# Reading a nanobody interface, one side chain at a time

The starting design is a 125-residue nanobody that sits against a ribbon-helix-helix domain-containing protein, holding it mainly through the CDR2 and CDR3 loops. The structures and binding effects described here all come from calculation, not from experiment.

Target sequence: MCKLFIKADPALWESHTRSLRIDGMVTSVRLENFFWTTLDEIARRDSMNSVQLIAKLYNESIDAGHDLGNFTSFLRVCCGRYLALQLSGDIPARADIPIAALDADSILDAEKVNYH

Starting nanobody: DVQLVESGGGLVQPGGSLRLSCAASGRTLSTAVTGWFRQAPGKAREFVVAILPENISVDAVSLEGRFTISRDNAKNTVYLQINSLRPEDTAVYYCASSRGNLIDNPEDASEYDYWGQGTLVTVSS

Folding the sequences together gives this model.
């Protein structure tokens, strides 16, 4: 039995819900604490908090015509991609480099090549 | 010198509505996180709602959306609209503001630097 997974702090997968009002639209976001922590880390790189980041992504998803029915799943995937891209080196580990400063097109192109 | 002054508290009947005001001096609220907290006698201080510099607010989930925050930048004033008042809403309501425009947990009272004196809301049973 691998202790690394079984003995991890249970608080990591305890859920926390935030009720947000974004330009008059109300949405509820329920995520495990692990993902809230990851969103906080992403947001701090760009000088915002996780609530501001979620609001920005929510509005950008609307502008792009995305189906908001999977928004919480979208946020979890953003967290997973962030960590994977840090591991691959495409996102620098340095927290003082904003996500907005990265070459998104180059990173997205590299990701397509690694699909499968 | 930063001052936050709450007003608008009073005695109301169940099912009624009330609008609280928080006027600020020495701090521009349009660039701050401003929150409302409340404390019933013998209870811990409780988060109600917060407004961020953008047009974004965070509500306490347990309050079922009955509490709405807004900001008038020209008056440097934040408002709390309380609807469908219940006896359990009886408390002293506090306005709080952050020193900076970035706090991680708007629900956490310890992240706020400036506090008003509070205004009492009493809902008759």
């Amino acid at each position: 039995m691998c202790k690394l997974f079984i003995k991890a702090d249970p608080a990591l997968w305890e859920s926390h819900t935030r009720s947000l009002r974004i330009d008059g639209m109300v949405t509820s976001v329920r995520l495990e604490n692990f993902f809230w922590t990851t969103l906080d880390e992403i947001a701090r790189r760009d000088s915002m908090n996780s609530v501001q980041l979620i609001a920005k992504l929510y509005n950008e998803s609307i502008d792009a015509g995305h189906d908001l029915g999977n928004f919480t799943s979208f946020l979890r995937v953003c967290c997973g991609r962030y960590l994977a891209l840090q591991l691959s080196g495409d996102i620098p580990a340095r927290a003082d480099i904003p996500i907005a400063a990265l070459d998104a097109d180059s990173i997205l192109d590299a990701e397509k090549v690694n699909y499968h | 010198d930063v001052q936050l002054v709450e007003s608008g508290g009073g005695l109301v009947q169940p099912g009624g509505s009330l609008r609280l005001s928080c006027a600020a001096s020495g701090r521009t609220l349009s660039t701050a996180v401003t929150g409302w907290f409340r404390q019933a006698p013998g209870k811990a201080r409780e988060f109600v709602v917060a407004i961020l510099p953008e047009n974004i607010s965070v509500d306490a989930v347990s309050l079922e959306g009955r509490f709405t925050i807004s900001r008038d930048n020209a008056k440097n004033t934040v408002y709390l609209q309380i609807n469908s008042l219940r006896p359990e809403d009886t408390a002293v309501y506090y306005c709080a503001s952050s020193r900076g425009n970035l706090i991680d947990n708007p629900e956490d009272a310890s992240e706020y630097d400036y506090w008003g004196q509070g205004t009492l809301v009493t809902v008759s049973s």

Numbering runs sequentially along each chain, not by an antibody scheme. In CDR2, Ser57 and Asp59 pair backbone to backbone with Arg21 and Ser19 on a target strand, and Asp59 also forms a salt bridge with Arg21. The nanobody's Leu52, Ile56 and Val58 rest against the target's strand residue Leu20 and helix residues Val51, Gln52 and Ala55, while Glu54 hydrogen-bonds to Gln52.

In CDR3, Leu102 and Ile103 meet the target loop from Ser47 to Asn49. Asp104, Asn105 and Glu107 gather around the target's Arg18, and Asp104 also pairs with its Arg44.

Each variant carries one substitution in the nanobody and is compared with the parent, the best design up to that point.

## 1. V33I

If only gains in binding count, does V33I qualify? It does: predicted binding goes up. Val33, in CDR1, has no consistent contact with the target, while isoleucine, one carbon larger, just grazes the target's Asn49. It may fill a little space at the edge of the interface, though so light a touch is a thin explanation. V33I joins the parent.

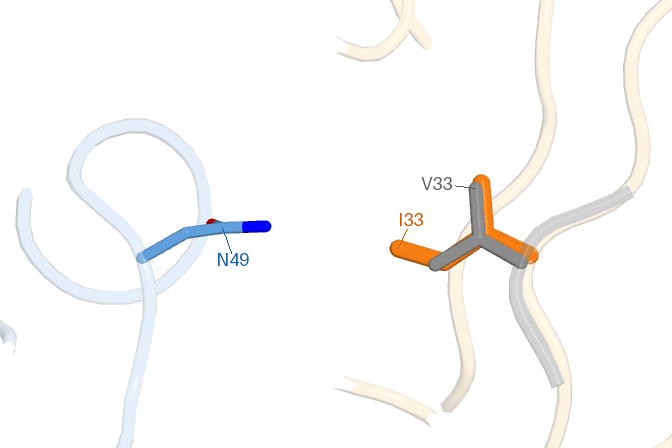
V33I beside the target's Asn49, with the old side chain gray, the new one orange and target residues blue. Here and below, any dashes link polar atoms that lie close in one sampled model; the text counts only contacts that most of the models share.

## 2. L52M

Would L52M disrupt binding? No, it is predicted to enhance it. In CDR2, Leu52 lies against the target's Val51 and Gln52, whereas methionine keeps only Gln52. Elsewhere, Val58 gains contact with the target's Arg18 and Asp59 gains a hydrogen bond to Ser19, although Asp104 loses its backbone bond to Arg18. The flexible, unbranched methionine may let CDR2 settle better along the strand. L52M is carried forward.

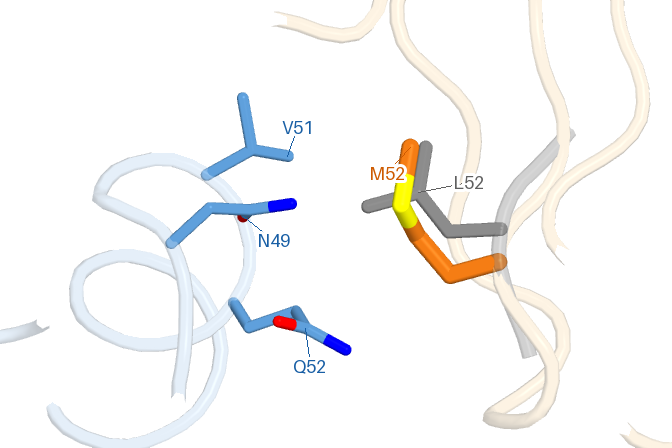
L52M with the target's Asn49, Val51 and Gln52.

## 3. V58Q

Which binds more strongly, V58Q or the parent? The parent, by prediction. Val58 in CDR2 nestles among the target's Arg18, Leu20 and Val51, but glutamine reaches only Val51. The Asp59 hydrogen bond to Ser19 and the Glu107 salt bridge to Arg18 also disappear. A long polar side chain seems ill suited to this largely nonpolar spot.

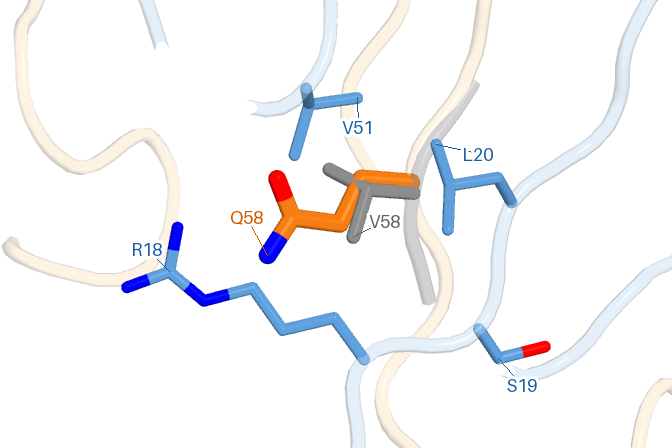
V58Q with the target's Arg18, Ser19, Leu20 and Val51.

## 4. E54S

Would you expect E54S to destabilise the complex? Yes, the modelled complex is much less stable. Glu54 in CDR2 both lies against the target's Gln52 and hydrogen-bonds to it, while serine makes no lasting contact. Its hydroxyl can form hydrogen bonds, but is probably too close to the backbone to reach this partner.

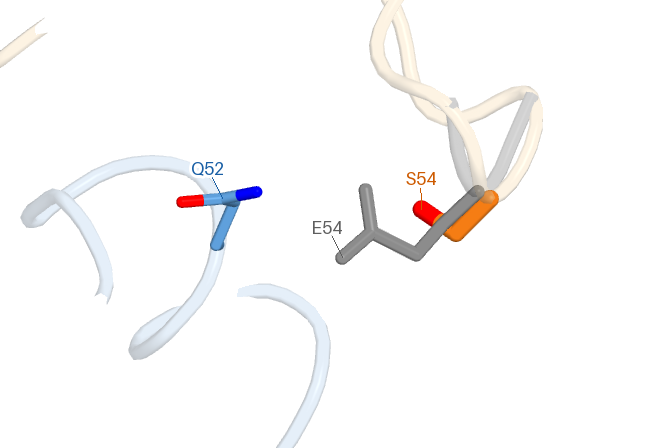
E54S with the target's Gln52.

## 5. P106I

Does P106I count as a gain in binding? No, predicted binding falls. Pro106 in CDR3 only brushes the target's Arg18 and Asn49. Isoleucine settles against Val51, as does the nanobody's Met52, so the contacts alone do not explain the loss. Proline's rigid ring may help hold CDR3 in shape.

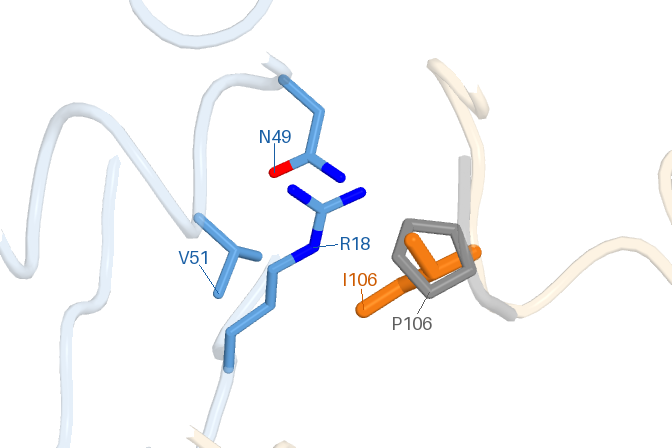
P106I with the target's Arg18, Asn49 and Val51.

## 6. I56P

Would I56P disrupt binding? Yes, severely, according to the prediction. Ile56 in CDR2 rests on the target's Ala55, but with proline the nanobody cannot be placed reliably, so there are no new contacts to read. Proline restricts the backbone and may distort it just where Ser57 pairs with the target strand.

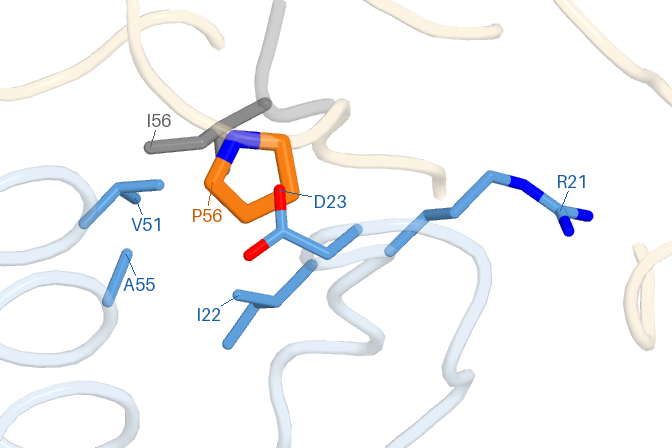
I56P laid onto the parent's pose, with the target's Arg21, Ile22, Asp23, Val51 and Ala55.

## 7. I56Y

Which binds more strongly, I56Y or the parent? Neither: they are predicted to be about equal. Tyrosine keeps isoleucine's contact with the target's Ala55, adds Ile22 and hydrogen-bonds to Asn59. There is evidently room for a ring, but these extra contacts bring no clear benefit, and the parent keeps Ile56.

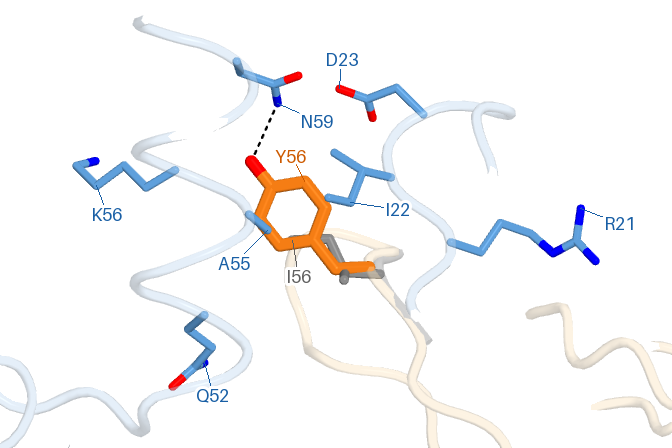
I56Y with target residues including Ile22, Ala55 and Asn59.

## 8. V58P

Would you expect V58P to destabilise the complex? Yes, a large loss of stability is predicted. Valine's fit against the target's Arg18, Leu20 and Val51 gives way to a complex with no dependable arrangement. Position 58 lies between the nanobody's strand-pairing residues, Ser57 and Asp59, and proline, which lacks a backbone NH, is generally a poor fit within a strand.

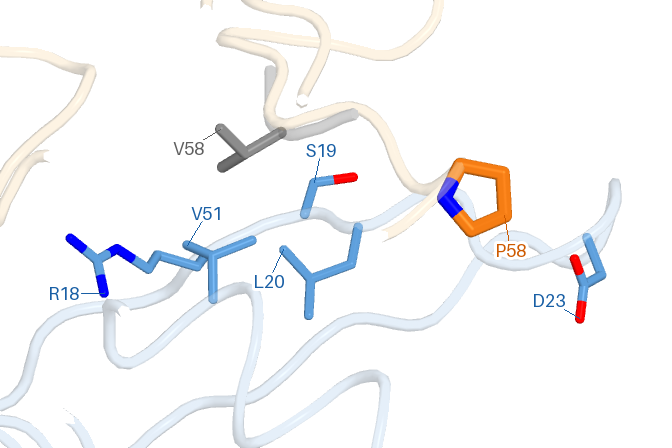
V58P laid onto the parent's pose, with target residues including Arg18, Leu20 and Val51.

## 9. E54N

If the bar is better binding, does E54N clear it? No, predicted binding drops sharply. Asparagine only skims the target's Gln52, without glutamate's hydrogen bond. Ile56 picks up the target's Ile22, but Val58 loses Arg18 and Asp59 loses its hydrogen bond to Ser19. As with serine, polarity alone seems insufficient without glutamate's length or charge.

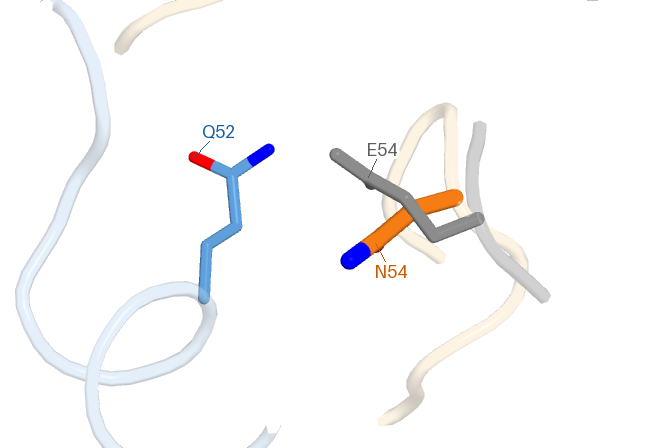
E54N with the target's Gln52.

## 10. E54G

Would E54G disrupt binding? Yes, it is predicted to weaken it. Glycine gives up the hold on the target's Gln52 and makes only a glancing contact with Asp23, while Met52 regains Val51. All the replacements lose the Gln52 hydrogen bond, which suggests that it matters. The contacts do not make clear why glycine costs less than serine or asparagine.

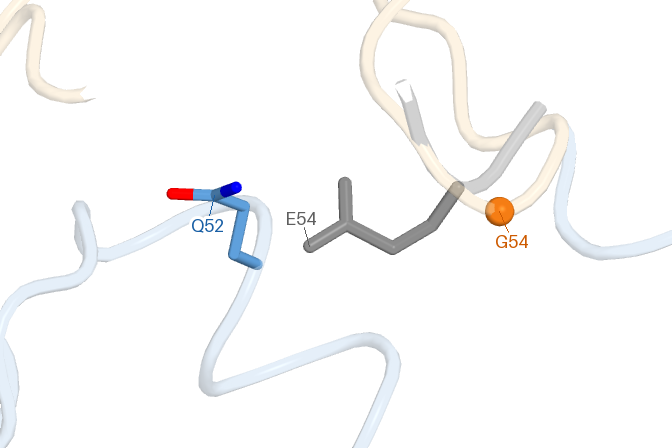
E54G with the target's Gln52.

## 11. I56W

Which binds more strongly, I56W or the parent? The variant, in the prediction. Where isoleucine meets only the target's Ala55, tryptophan spreads across Ile22, Gln52, Ala55 and Lys56 and hydrogen-bonds to Asp23. Its broad ring spans the strand and helix, probably covering surface that isoleucine leaves exposed. Since tyrosine brings no gain, the particular fit seems to matter as well as size. I56W joins V33I/L52M in the parent.

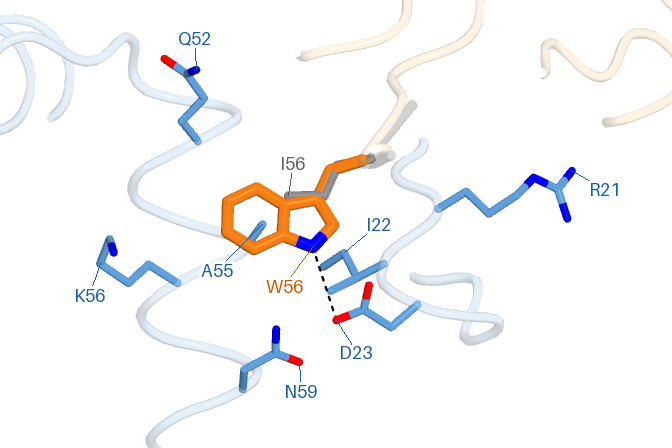
I56W with target residues including Ile22, Asp23, Gln52, Ala55 and Lys56.

## 12. M52S

Would you expect M52S to destabilise the complex? Yes, the computed loss is large. In the current parent, Met52 touches the target's Val51 and Gln52, but the serine variant finds no convincing placement. Both leucine and methionine support a defined complex, so this position probably needs nonpolar bulk against the helix.

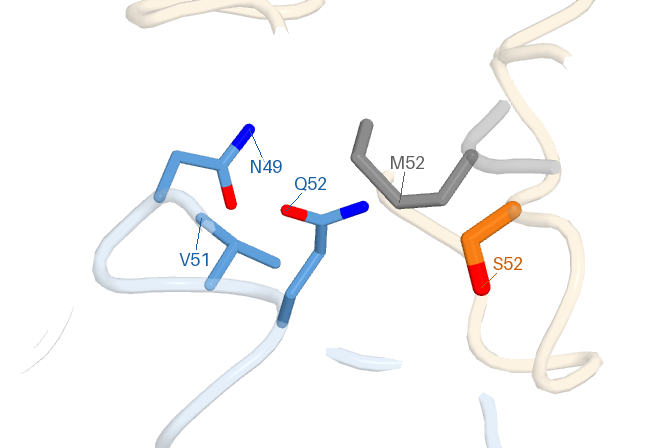
M52S with the target's Asn49, Val51 and Gln52.

## 13. E107Y

Does E107Y qualify as an improvement in binding? It doesn't: predicted binding is far poorer. Glu107 in CDR3 forms a salt bridge with the target's Arg18, and with tyrosine the nanobody's position becomes uncertain. Losing the negative charge is a plausible cause, though the bulky ring could also be responsible.

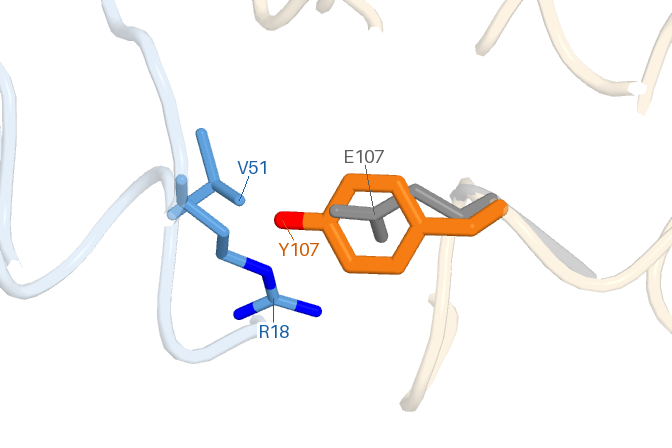
E107Y laid onto the parent's pose, with the target's Arg18 and Val51.

## 14. W56F

Would W56F disrupt binding? No, predicted binding looks undisturbed. Phenylalanine keeps the target's Ile22, Gln52 and Ala55, trading Lys56 and the Asp23 hydrogen bond for Leu20 and Val51. Nearby, Val58 loses Arg18 and Leu20, and Asp59 swaps a hydrogen bond to Ser19 for a salt bridge to Arg21. The Asp23 bond thus appears dispensable when a ring fits well. With no clear gain, Trp56 stays.

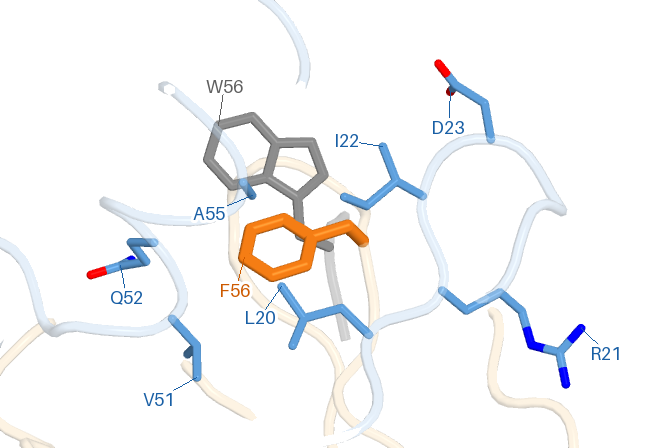
W56F with target residues including Leu20, Ile22, Val51, Gln52 and Ala55.

## 15. V58S

Which binds more strongly, V58S or the parent? The parent, by a wide predicted margin. Serine removes the branched nonpolar group that sits among the target's Arg18, Leu20 and Val51, and no trustworthy binding geometry emerges. Taken with glutamine and proline, this suggests the site wants a compact hydrophobic residue that suits a strand.

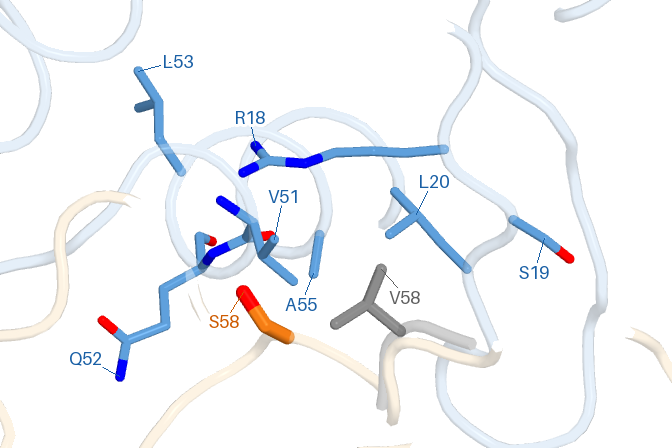
V58S laid onto the parent's pose, with target residues including Arg18, Leu20 and Val51.

## 16. I103F

Would you expect I103F to destabilise the complex? Yes, the model makes it much less stable. Ile103 in CDR3 hydrogen-bonds through its backbone to the target's Asn49, which phenylalanine hardly reaches. Leu102 also loses Asn49, and Val58 loses Leu20. Even a backbone bond can depend on the side chain, and the larger ring may push the loop out of position.

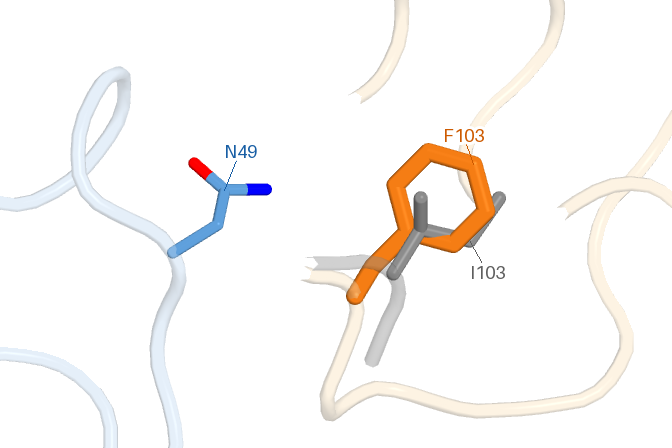
I103F with the target's Asn49.

## 17. W56L

If only stronger binding counts, does W56L qualify? No, predicted binding goes down. Leucine keeps the target's Ile22, Gln52 and Ala55 and adds Val51, but loses Lys56 and the side-chain bond to Asp23. The nanobody's Asn55 gains a backbone bond to Asp23, while Val58 loses Val51 and Leu102 loses Ser47. Phenylalanine touches similar residues without penalty, so a broad, flat ring may fill this site better than a branched chain.

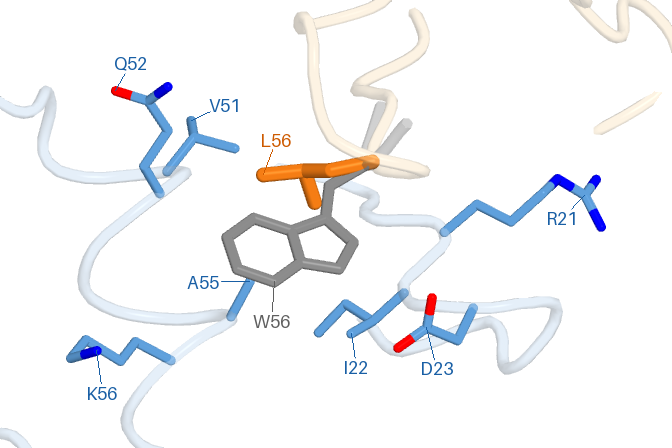
W56L with target residues including Ile22, Asp23, Val51, Gln52, Ala55 and Lys56.

## 18. L102N

Would L102N disrupt binding? No, predicted binding is about the same. Leu102 in CDR3 lies along the target's Ser47, Met48 and Asn49, while asparagine makes no persistent contact. These loop contacts apparently contribute little, a reminder that touching the target does not make a residue essential. The parent keeps Leu102.

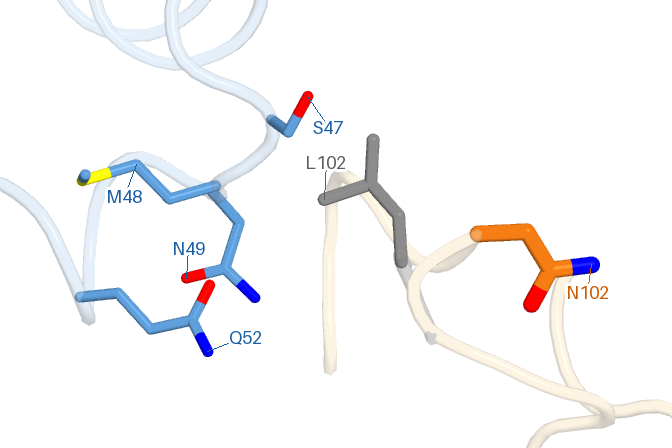
L102N with the target's Ser47, Met48, Asn49 and Gln52.

## What this target wants from a binder

The best design overall is V33I/L52M/I56W. It is predicted to bind far better than the starting nanobody, with moderate confidence in the modelled interface.

Final nanobody: DVQLVESGGGLVQPGGSLRLSCAASGRTLSTAITGWFRQAPGKAREFVVAIMPENWSVDAVSLEGRFTISRDNAKNTVYLQINSLRPEDTAVYYCASSRGNLIDNPEDASEYDYWGQGTLVTVSS

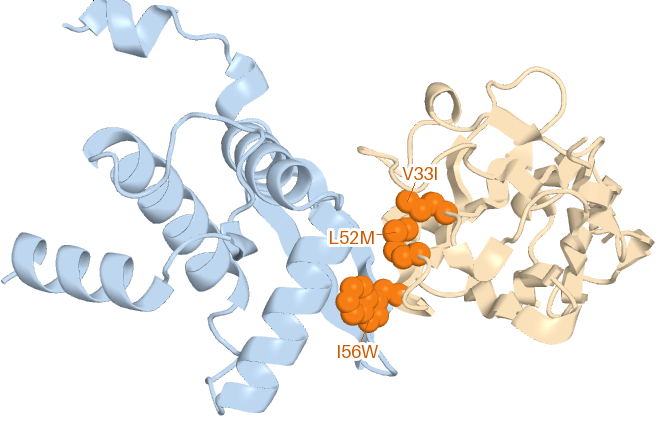
The final complex, with the target pale blue, the nanobody pale orange and the substituted side chains Ile33, Met52 and Trp56 as orange spheres.

The predictions favor a CDR2 that pairs with the target's strand through Ser57 and Asp59 while covering the neighbouring helix. That calls for a compact hydrophobic valine at nanobody position 58, methionine at 52, and tryptophan or phenylalanine at 56, between the target's Ile22 and Ala55. Glutamate is preferred at 54, where it reaches the target's Gln52, and isoleucine edges into the interface at 33.

In CDR3, they favor Ile103 with its backbone bond to the target's Asn49, proline at 106, and the acidic Glu107 facing Arg18. Asp104 keeps its salt bridge to the target's Arg44, although no variant tests it. Position 102 is more forgiving, accepting either leucine or asparagine.

The changes the predictions argue against are proline at 56 or 58, polar side chains at 58, serine at 52, shorter neutral residues at 54, and bulky rings at 103 or 107.